# Side-chain swaps in a minibinder for the copper chaperone PCu(A)C

Target, PCu(A)C from Pseudomonadota: MSIDIGRPWARFQDIGSREAAGFVTLTNKGQEADRLVKATSDIAEKTEIWGIKVVGAVARMHPCENGLNLPVDMAVELKPRGYHLFFQGLRKPLIRGQKIPVTLHFAKAAPHAIELEVEAEGLIGKDTLGQP

Starting binder: DLYDDYEFLGSVTADVVVPKGRRLRLTLSLFRTEYGYRLFIVYVIDLDDPSGAETPFQYFDDEDRDITVEDAPDGITLTFPLMGEAITLRLPKD

Structure prediction before any mutation:
């Protein structure tokens, strides 16, 4: 199984915030469907996969407890206002240019170690973390 | 709710063909916000894959110039990119 990793990056909510979001594009280049089951990182007490759930006429941010499907040859984008990694309880403040080690765990593919690059101006994009 | 100020404009399930002849079933919902339109693709199912793989969630918005929305009395026509194709769908208002 082969998972292409595109443009990993991160931002934090505010200076001093204990929360941050991580973004990456995943494309399954294998022969069968896979699933991103979870992500882990030592940077925070909790790392989750979050996304938007639409029920009837209402859209809500929620954790993706069953992970994300990765259909063959289809880019699945973790990006602002959509799917993202959500870091809670940051052990240290993040700074622009810092690299955050994250391990992505898949149902079929081997774990992938990636590094998210922290961008400074993302501090202003509060809706990036799914907040009002 | 986190998106309480979003105005729901409609939802549709439609079958589309994307590059290499793949057939997908999309369930999508369109919202208006103070910043523009948001399109949430709730389900994507590859109709030629018997496993019935779980649907990834994707979204598009016009802040990034991802979608075009024509809102008329008899329906909404929207155009959005998927897998390198421009997909046009109609959301009925009835």
């Amino acid at each position: 199984m082969s998972i292409d990793i595109g443009r990993p990056w991160a931002r934090f909510q505010d200076i001093g915030s204990r929360e941050a979001a991580g973004f990456v594009t995943l494309t399954n280049k294998g022969q069968e469907a896979d699933r991103l089951v979870k992500a882990t990182s030592d940077i925070a007490e909790k790392t989750e996969i979050w996304g938007i759930k639409v029920v009837g006429a209402v859209a809500r941010m929620h954790p993706c407890e069953n992970g994300l499907n990765l259909p063959v040859d289809m880019a699945v984008e973790l990006k602002p206002r959509g799917y993202h990694l959500f870091f809670q309880g940051l052990r240290k403040p993040l700074i622009r240019g810092q690299k955050i080690p994250v391990t992505l765990h898949f149902a079929k593919a081997a774990p992938h170690a990636i590094e998210l690059e922290v961008e400074a101006e993302g501090l202003i994009g509060k809706d990036t973390l799914g907040q009002p | 709710d986190l998106y309480d100020d979003y105005e729901f404009l409609g939802s549709v399930t439609a079958d589309v063909v994307v590059p290499k002849g793949r057939r997908l079933r999309l369930t999508l919902s369109l919202f208006r916000t103070e910043y523009g339109y948001r399109l949430f693709i709730v389900y994507v199912i590859d109709l030629d894959d018997p496993s019935g793989a779980e649907t990834p969630f994707q979204y598009f918005d016009d802040e990034d110039r991802d979608i075009t929305v024509e809102d008329a009395p008899d329906g909404i026509t929207l155009t959005f990119p998927l897998m390198g194709e421009a997909i046009t769908l109609r959301l009925p208002k009835d």

All structures and binding outcomes here are computed predictions, with no measurements behind them.

## Step 1: proline in place of Leu2, glutamine in place of Phe57, phenylalanine in place of Tyr59

Problem: Binder Leu2 touches target Gln131, while binder Phe57 and Tyr59 graze target Tyr83 and Lys79. How does the variant fare?

Solution: It is expected to be a stronger binder and becomes the parent sequence for subsequent swaps. Only the glutamine holds a steady contact, hydrogen-bonding to target Ala75's backbone, but no swap can be credited alone.

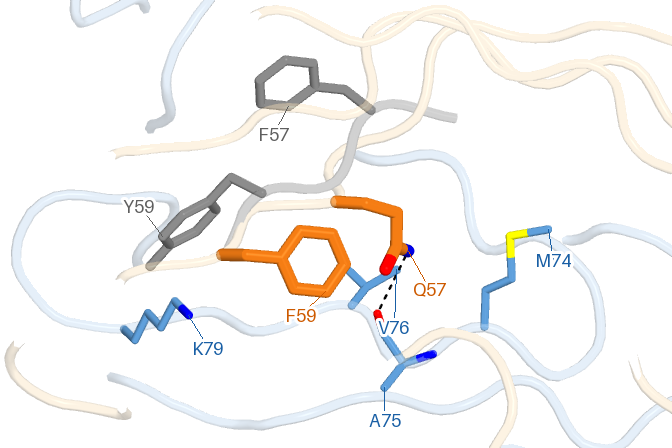
Binder Gln57 and Phe59 (orange) replace the old side chains (gray) near target Ala75 and Lys79 (blue). Here and below, any dashes link polar atoms that lie close in one sampled model; a bond that most other predictions lack is treated as absent in the text.

## Step 2: glutamate in place of Asp4, leucine in place of Glu54, methionine in place of Glu63

Problem: In order, the old residues salt-bridge target Arg60, hydrogen-bond to Asn69 and brush Pro80. What follows?

Solution: A far weaker binder is expected. No replacement keeps a steady contact, so lost polar pairing probably contributes.

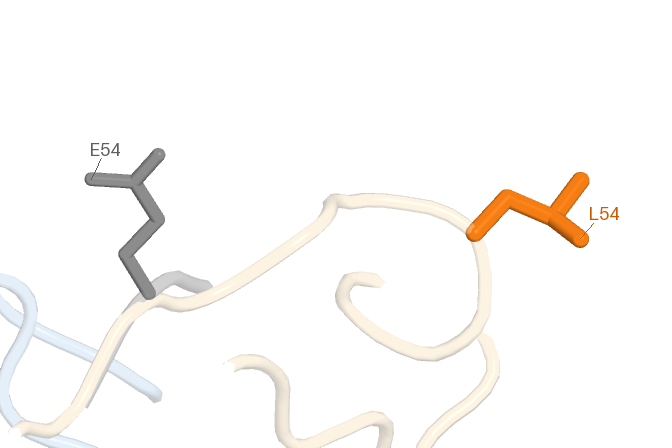
Leucine in place of binder Glu54.

## Step 3: tryptophan in place of Tyr3, histidine in place of Ala53, lysine in place of Gln58

Problem: Tyr3 touches target Ile52 and Met61, Ala53 skims target Asn69, and Gln58 contacts target Glu77, Lys79 and Tyr83. Stronger or weaker?

Solution: The prediction is a much weaker binder. Lysine salt-bridges target Glu77, but both new rings make only glancing contact, suggesting that lost packing outweighs the charge pair.

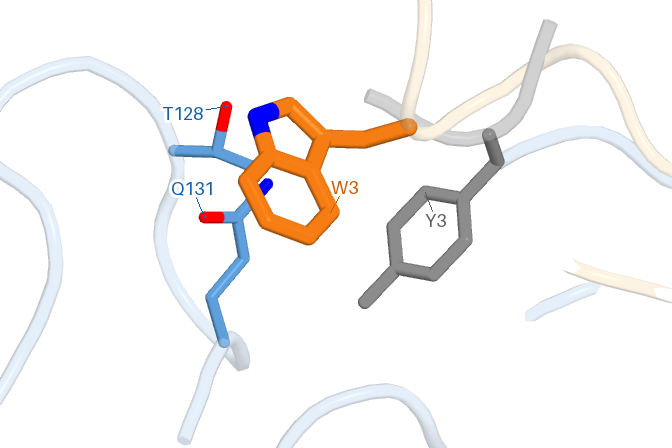
Tryptophan in place of Tyr3, near target Thr128 and Gln131.

## Step 4: methionine in place of Tyr3, asparagine in place of Phe40, proline in place of Asp66

Problem: Both old rings touch target Ile52, and Asp66 salt-bridges target Lys79. What happens?

Solution: This is expected to be a weaker binder. Methionine and asparagine reach target Val54, but their loss of target Ile52, plus the broken bridge, may cost more.

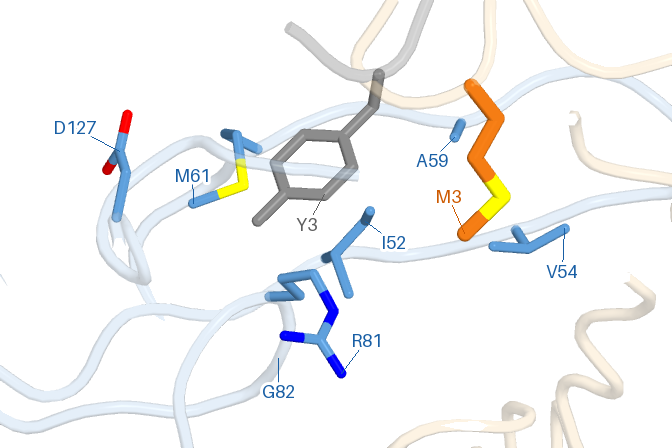
Methionine in place of Tyr3, near target Val54 and Ala59.

## Step 5: tyrosine in place of Phe40, methionine in place of Gln57, arginine in place of Met83

Problem: Phe40 meets target Ile52 and Val54, Gln57 target Ala75, and Met83 target Asp73 and Met74. What is the effect?

Solution: Expect a far weaker binder. Methionine finds target Ile52, Val54 and Tyr83, but tyrosine loses target Ile52. Arginine only grazes target Met74, which probably prefers a nonpolar neighbor.

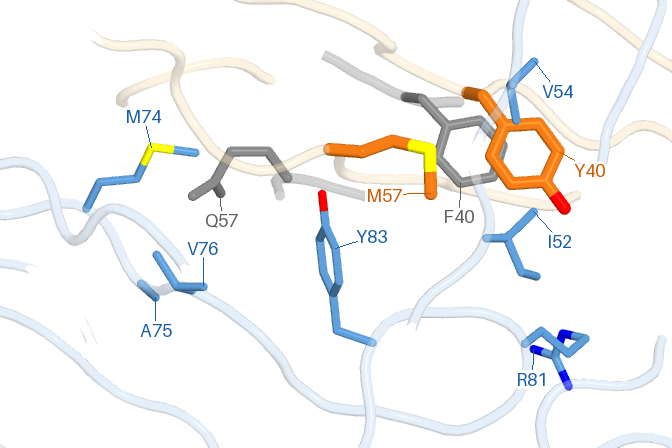
The new binder Met57 and Tyr40, with target Ile52, Val54 and Tyr83.

## Step 6: tyrosine in place of Arg38, asparagine in place of Val42, glutamate in place of Asp64

Problem: Arg38 faces like-charged target Arg81, Val42 touches target Val54, and Asp64 salt-bridges target Lys79. Which way does this go?

Solution: Predicted binding is much weaker. Tyrosine hydrogen-bonds to target Arg81, but the bridge disappears and polar asparagine meets hydrophobic target Val54, both plausible costs.

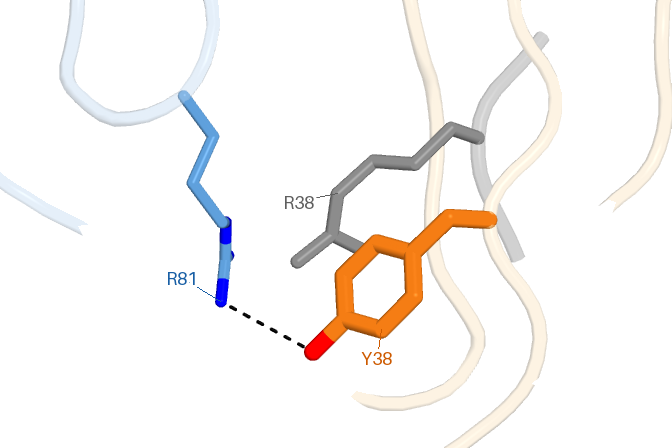
Tyrosine in place of Arg38, beside target Arg81.

## Step 7: serine in place of Ala53, isoleucine in place of Gln58

Problem: Ala53 brushes target Asn69, and Gln58 hydrogen-bonds to target Glu77 and Lys79. What results?

Solution: A weaker binder is expected. Serine hydrogen-bonds to target Asn69 and isoleucine meets target Ile52 and Tyr83, perhaps too little to offset a shifted pose and the lost bond to target Glu77.

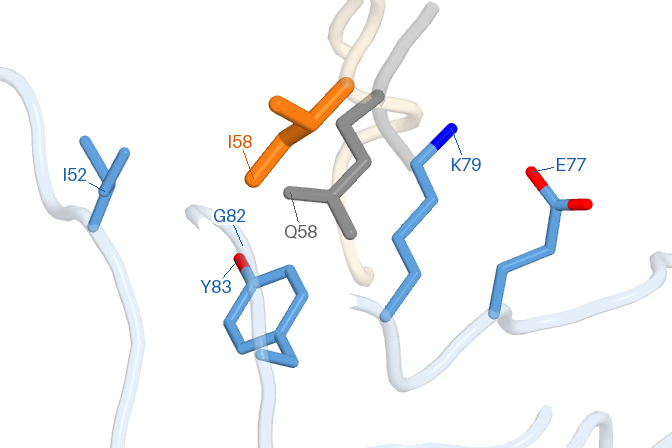
Isoleucine in place of Gln58, near target Ile52 and Tyr83.

## Step 8: tryptophan in place of Asp1, glutamine in place of both Glu54 and Asp64

Problem: These loop acids respectively skim target Arg60, hydrogen-bond to Asn69 and salt-bridge Lys79. What does neutralizing them do?

Solution: It gives a predicted weaker binder. Contacts with target Met61 and Pro71 appear, but losing bridges to target Lys79 and Asp73 may matter more.

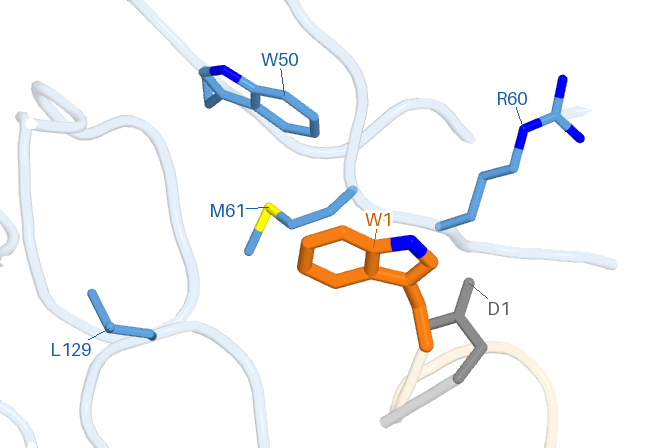
Tryptophan in place of Asp1, near target Arg60 and Met61.

## Step 9: valine in place of Arg22

Problem: This strand arginine hydrogen-bonds to target Val72's backbone and salt-bridges target Asp73. How does valine compare?

Solution: The variant is expected to be a far weaker binder. Valine makes no steady contact, presumably lacking the necessary reach and polar groups.

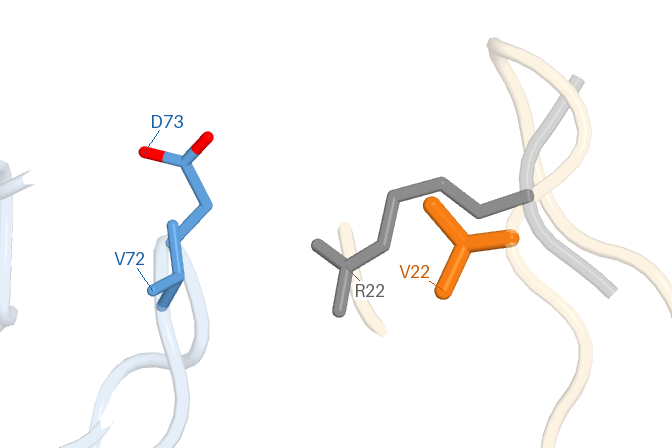
Valine in place of Arg22, with target Val72 and Asp73.

## Step 10: tyrosine in place of Phe40, asparagine in place of Glu54, threonine in place of Phe60

Problem: Phe40 touches target Ile52 and Val54, Glu54 target Asn69, and Phe60 target Lys79 and Arg81. What changes?

Solution: Expected binding weakens sharply. Asparagine keeps the backbone hydrogen bond, but tyrosine loses target Val54 and threonine has no steady partner, suggesting poorer packing.

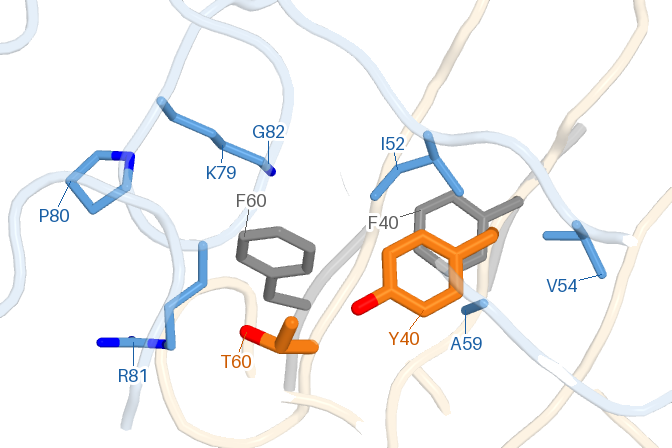
The new binder Tyr40 and Thr60, with target Ile52, Lys79 and Arg81.

## Step 11: threonine in place of Phe8, asparagine in place of Glu54, histidine in place of Gln58

Problem: Phe8 touches target Ala57, while the others hydrogen-bond to target Asn69, Glu77 and Lys79. What is predicted?

Solution: A much weaker binder is expected. Threonine retains target Ala57 and histidine turns to target Met74, but those hydrogen bonds vanish, a likely cost.

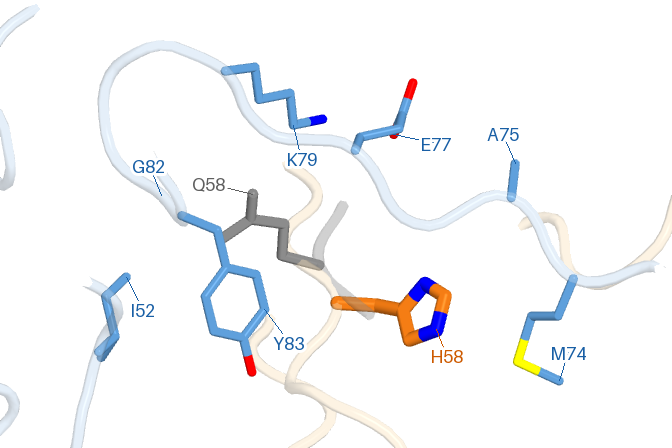
Histidine in place of Gln58, with target Met74, Glu77 and Lys79.

## Step 12: alanine in place of Ser29, isoleucine in place of Gln57, asparagine in place of Asp64

Problem: Ser29 grazes target Val54 and Gly56, Gln57 bonds to target Ala75, and Asp64 bridges to target Lys79. Stronger or weaker?

Solution: Far weaker, by prediction. The binder shifts, and neither isoleucine nor asparagine finds a steady partner, which may explain the drop.

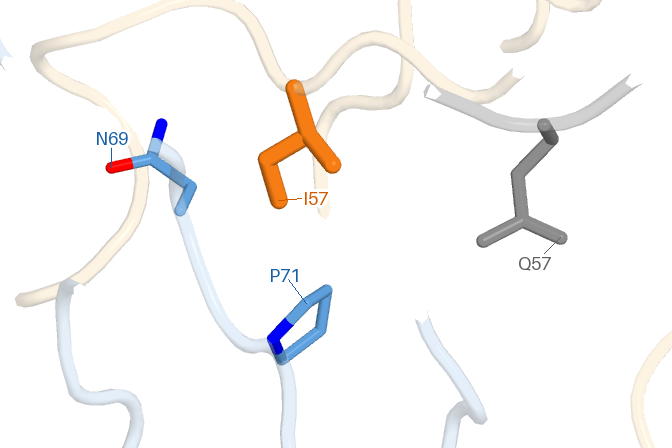
Isoleucine in place of Gln57, with target Asn69 and Pro71.

## Step 13: phenylalanine in place of Gln58

Problem: Gln58 hydrogen-bonds to target Glu77 and Lys79 and rests against target Tyr83. How does a ring fare?

Solution: This is expected to be a weaker binder. The ring settles on target Met74 in a shifted pose, apparently a poor trade for those bonds.

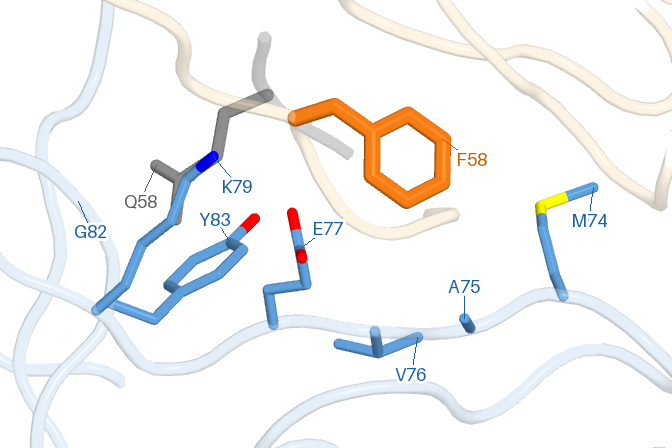
Phenylalanine in place of Gln58, with target Met74 and Glu77.

## Step 14: phenylalanine in place of Tyr6, isoleucine in place of Phe31, glutamine in place of Glu54

Problem: Tyr6 touches target Ala59, Phe31 covers target Val54 and Ala57 through Ala59, and Glu54 bonds to target Asn69. What follows?

Solution: Expect a far weaker binder. Binder Phe6 gains a backbone bond to target Ala59, but the smaller isoleucine reaches only that alanine, probably leaving the hydrophobic patch poorly covered.

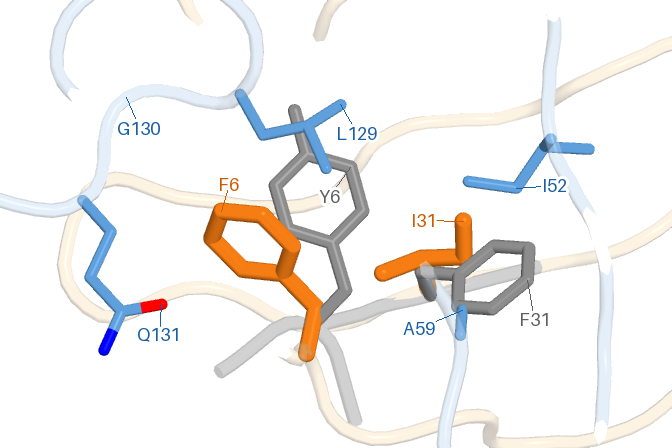
The new binder Phe6 and Ile31, with target Ala59 and Leu129.

## Step 15: phenylalanine in place of Gln57

Problem: Gln57 hydrogen-bonds to target Ala75's backbone. What does returning to the starting residue do?

Solution: The result is expected to be a stronger binder and becomes the parent sequence. The pose shifts and the ring lies against target Met74 and Val76. Burying these nonpolar groups likely outweighs the hydrogen bond, so step 1 may owe its gain to the other swaps.

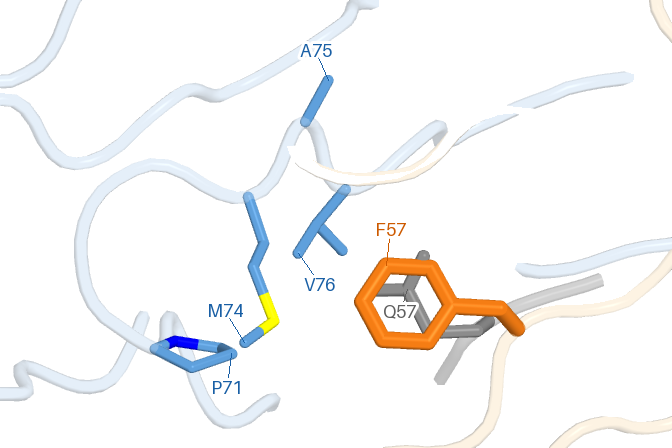
Phenylalanine in place of Gln57, with target Met74 and Val76.

## Step 16: phenylalanine in place of Gln58, tyrosine in place of Phe60

Problem: Both old residues now touch target Ile52; Gln58 also bonds to target Lys79, and Phe60 meets target Arg81. What happens?

Solution: Predicted binding is about the same, so the parent sequence stays. Binder Phe58 adds target Tyr83, while tyrosine trades target Ile52 for a hydrogen bond to target Arg81's backbone. The effects may cancel.

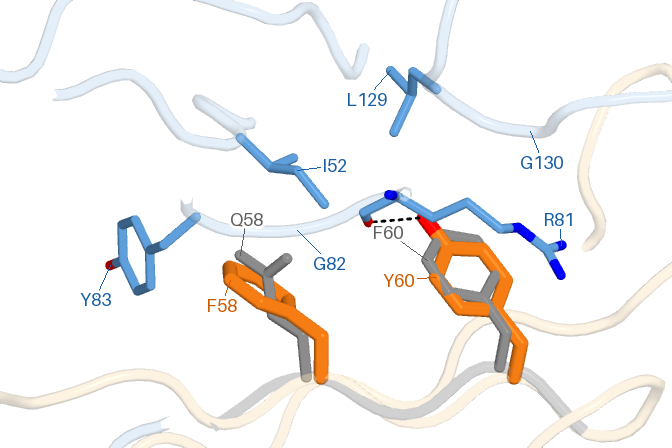
The new binder Phe58 and Tyr60, with target Ile52, Arg81 and Tyr83.

## Step 17: valine in place of Tyr6, phenylalanine in place of Gln58

Problem: Tyr6 touches target Ala59, and Gln58 target Ile52 and Lys79. How does this pair fare?

Solution: A stronger binder is expected, and both swaps enter the parent sequence. Valine, which favors strands, pairs backbones with target Ala57 and touches target Val58. Unlike in step 13, phenylalanine meets target Ile52 and Tyr83 while keeping the backbone bond to target Lys79. Either swap may contribute.

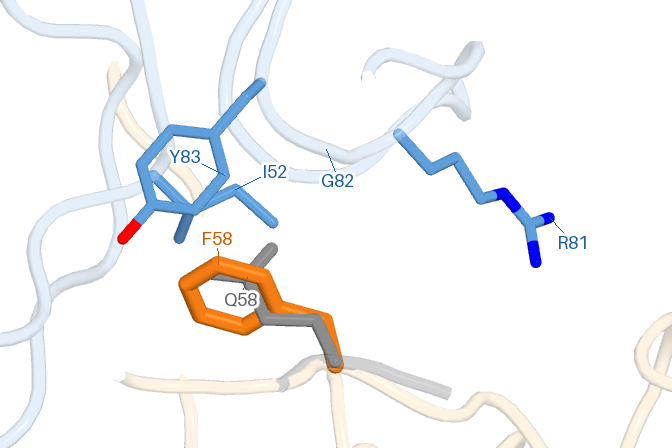
Phenylalanine in place of Gln58, with target Ile52 and Tyr83.

## Step 18: phenylalanine in place of Pro56, alanine in place of Glu63

Problem: Pro56 rests against target Tyr83, and Glu63 salt-bridges target Arg81. What results?

Solution: The prediction is a far weaker binder. The new ring reaches target Pro71 and Val76, but binder Phe57 loses target Met74 and alanine cannot form the bridge. Both losses plausibly matter.

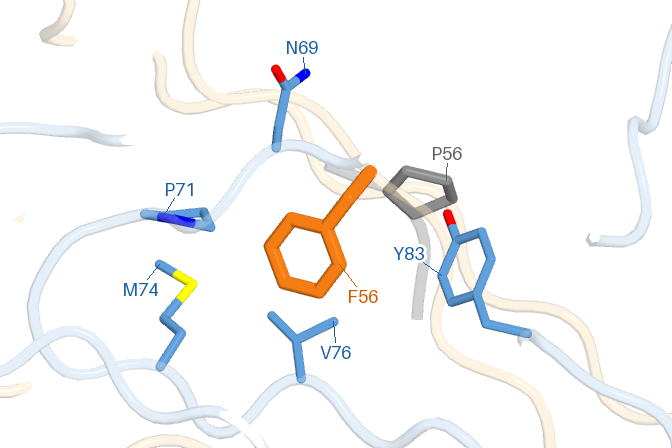
Phenylalanine in place of Pro56, with target Pro71, Val76 and Tyr83.

## What this target wants from a binder

The best design comes from step 17 and is expected to be a far stronger binder than the start. Its net changes are Pro2, Val6, Phe58 and Phe59.

Final binder: DPYDDVEFLGSVTADVVVPKGRRLRLTLSLFRTEYGYRLFIVYVIDLDDPSGAETPFFFFDDEDRDITVEDAPDGITLTFPLMGEAITLRLPKD

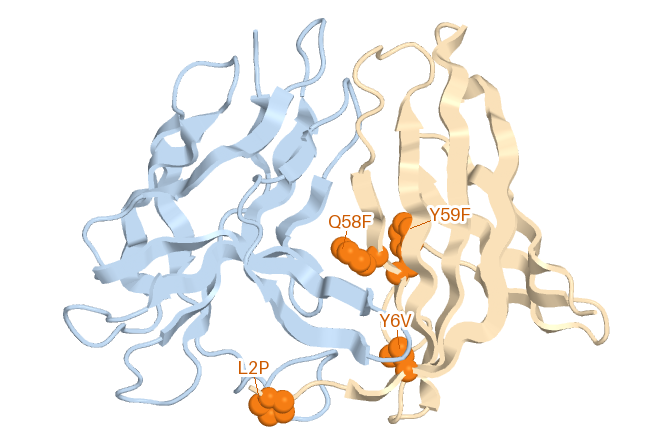
The final complex, with the target pale blue, the binder pale orange and changed side chains as orange spheres.

The predictions favor a hydrophobic binder strand: Pro56 against target Tyr83, Phe57 against target Met74 and Val76, and Phe58 and Phe60 around target Ile52. Phenylalanine at binder position 58 depends on context, appearing in an improvement only alongside Phe57 and Val6. Backbone pairing from binder Asp4 and Val6 to target Ala59 and Ala57 extends the interface, and binder Phe31 covers target Val54.

They also favor binder Arg22, which reaches target Val72's backbone, and acids at binder positions 62 to 64 facing target Arg81 and Lys79. They argue against valine at binder position 22 and, on evidence from combined swaps only, against neutralizing Glu63 or Asp64, shrinking Phe31 or Phe60, enlarging Pro56, or adding polarity at binder positions 40, 42 and 83.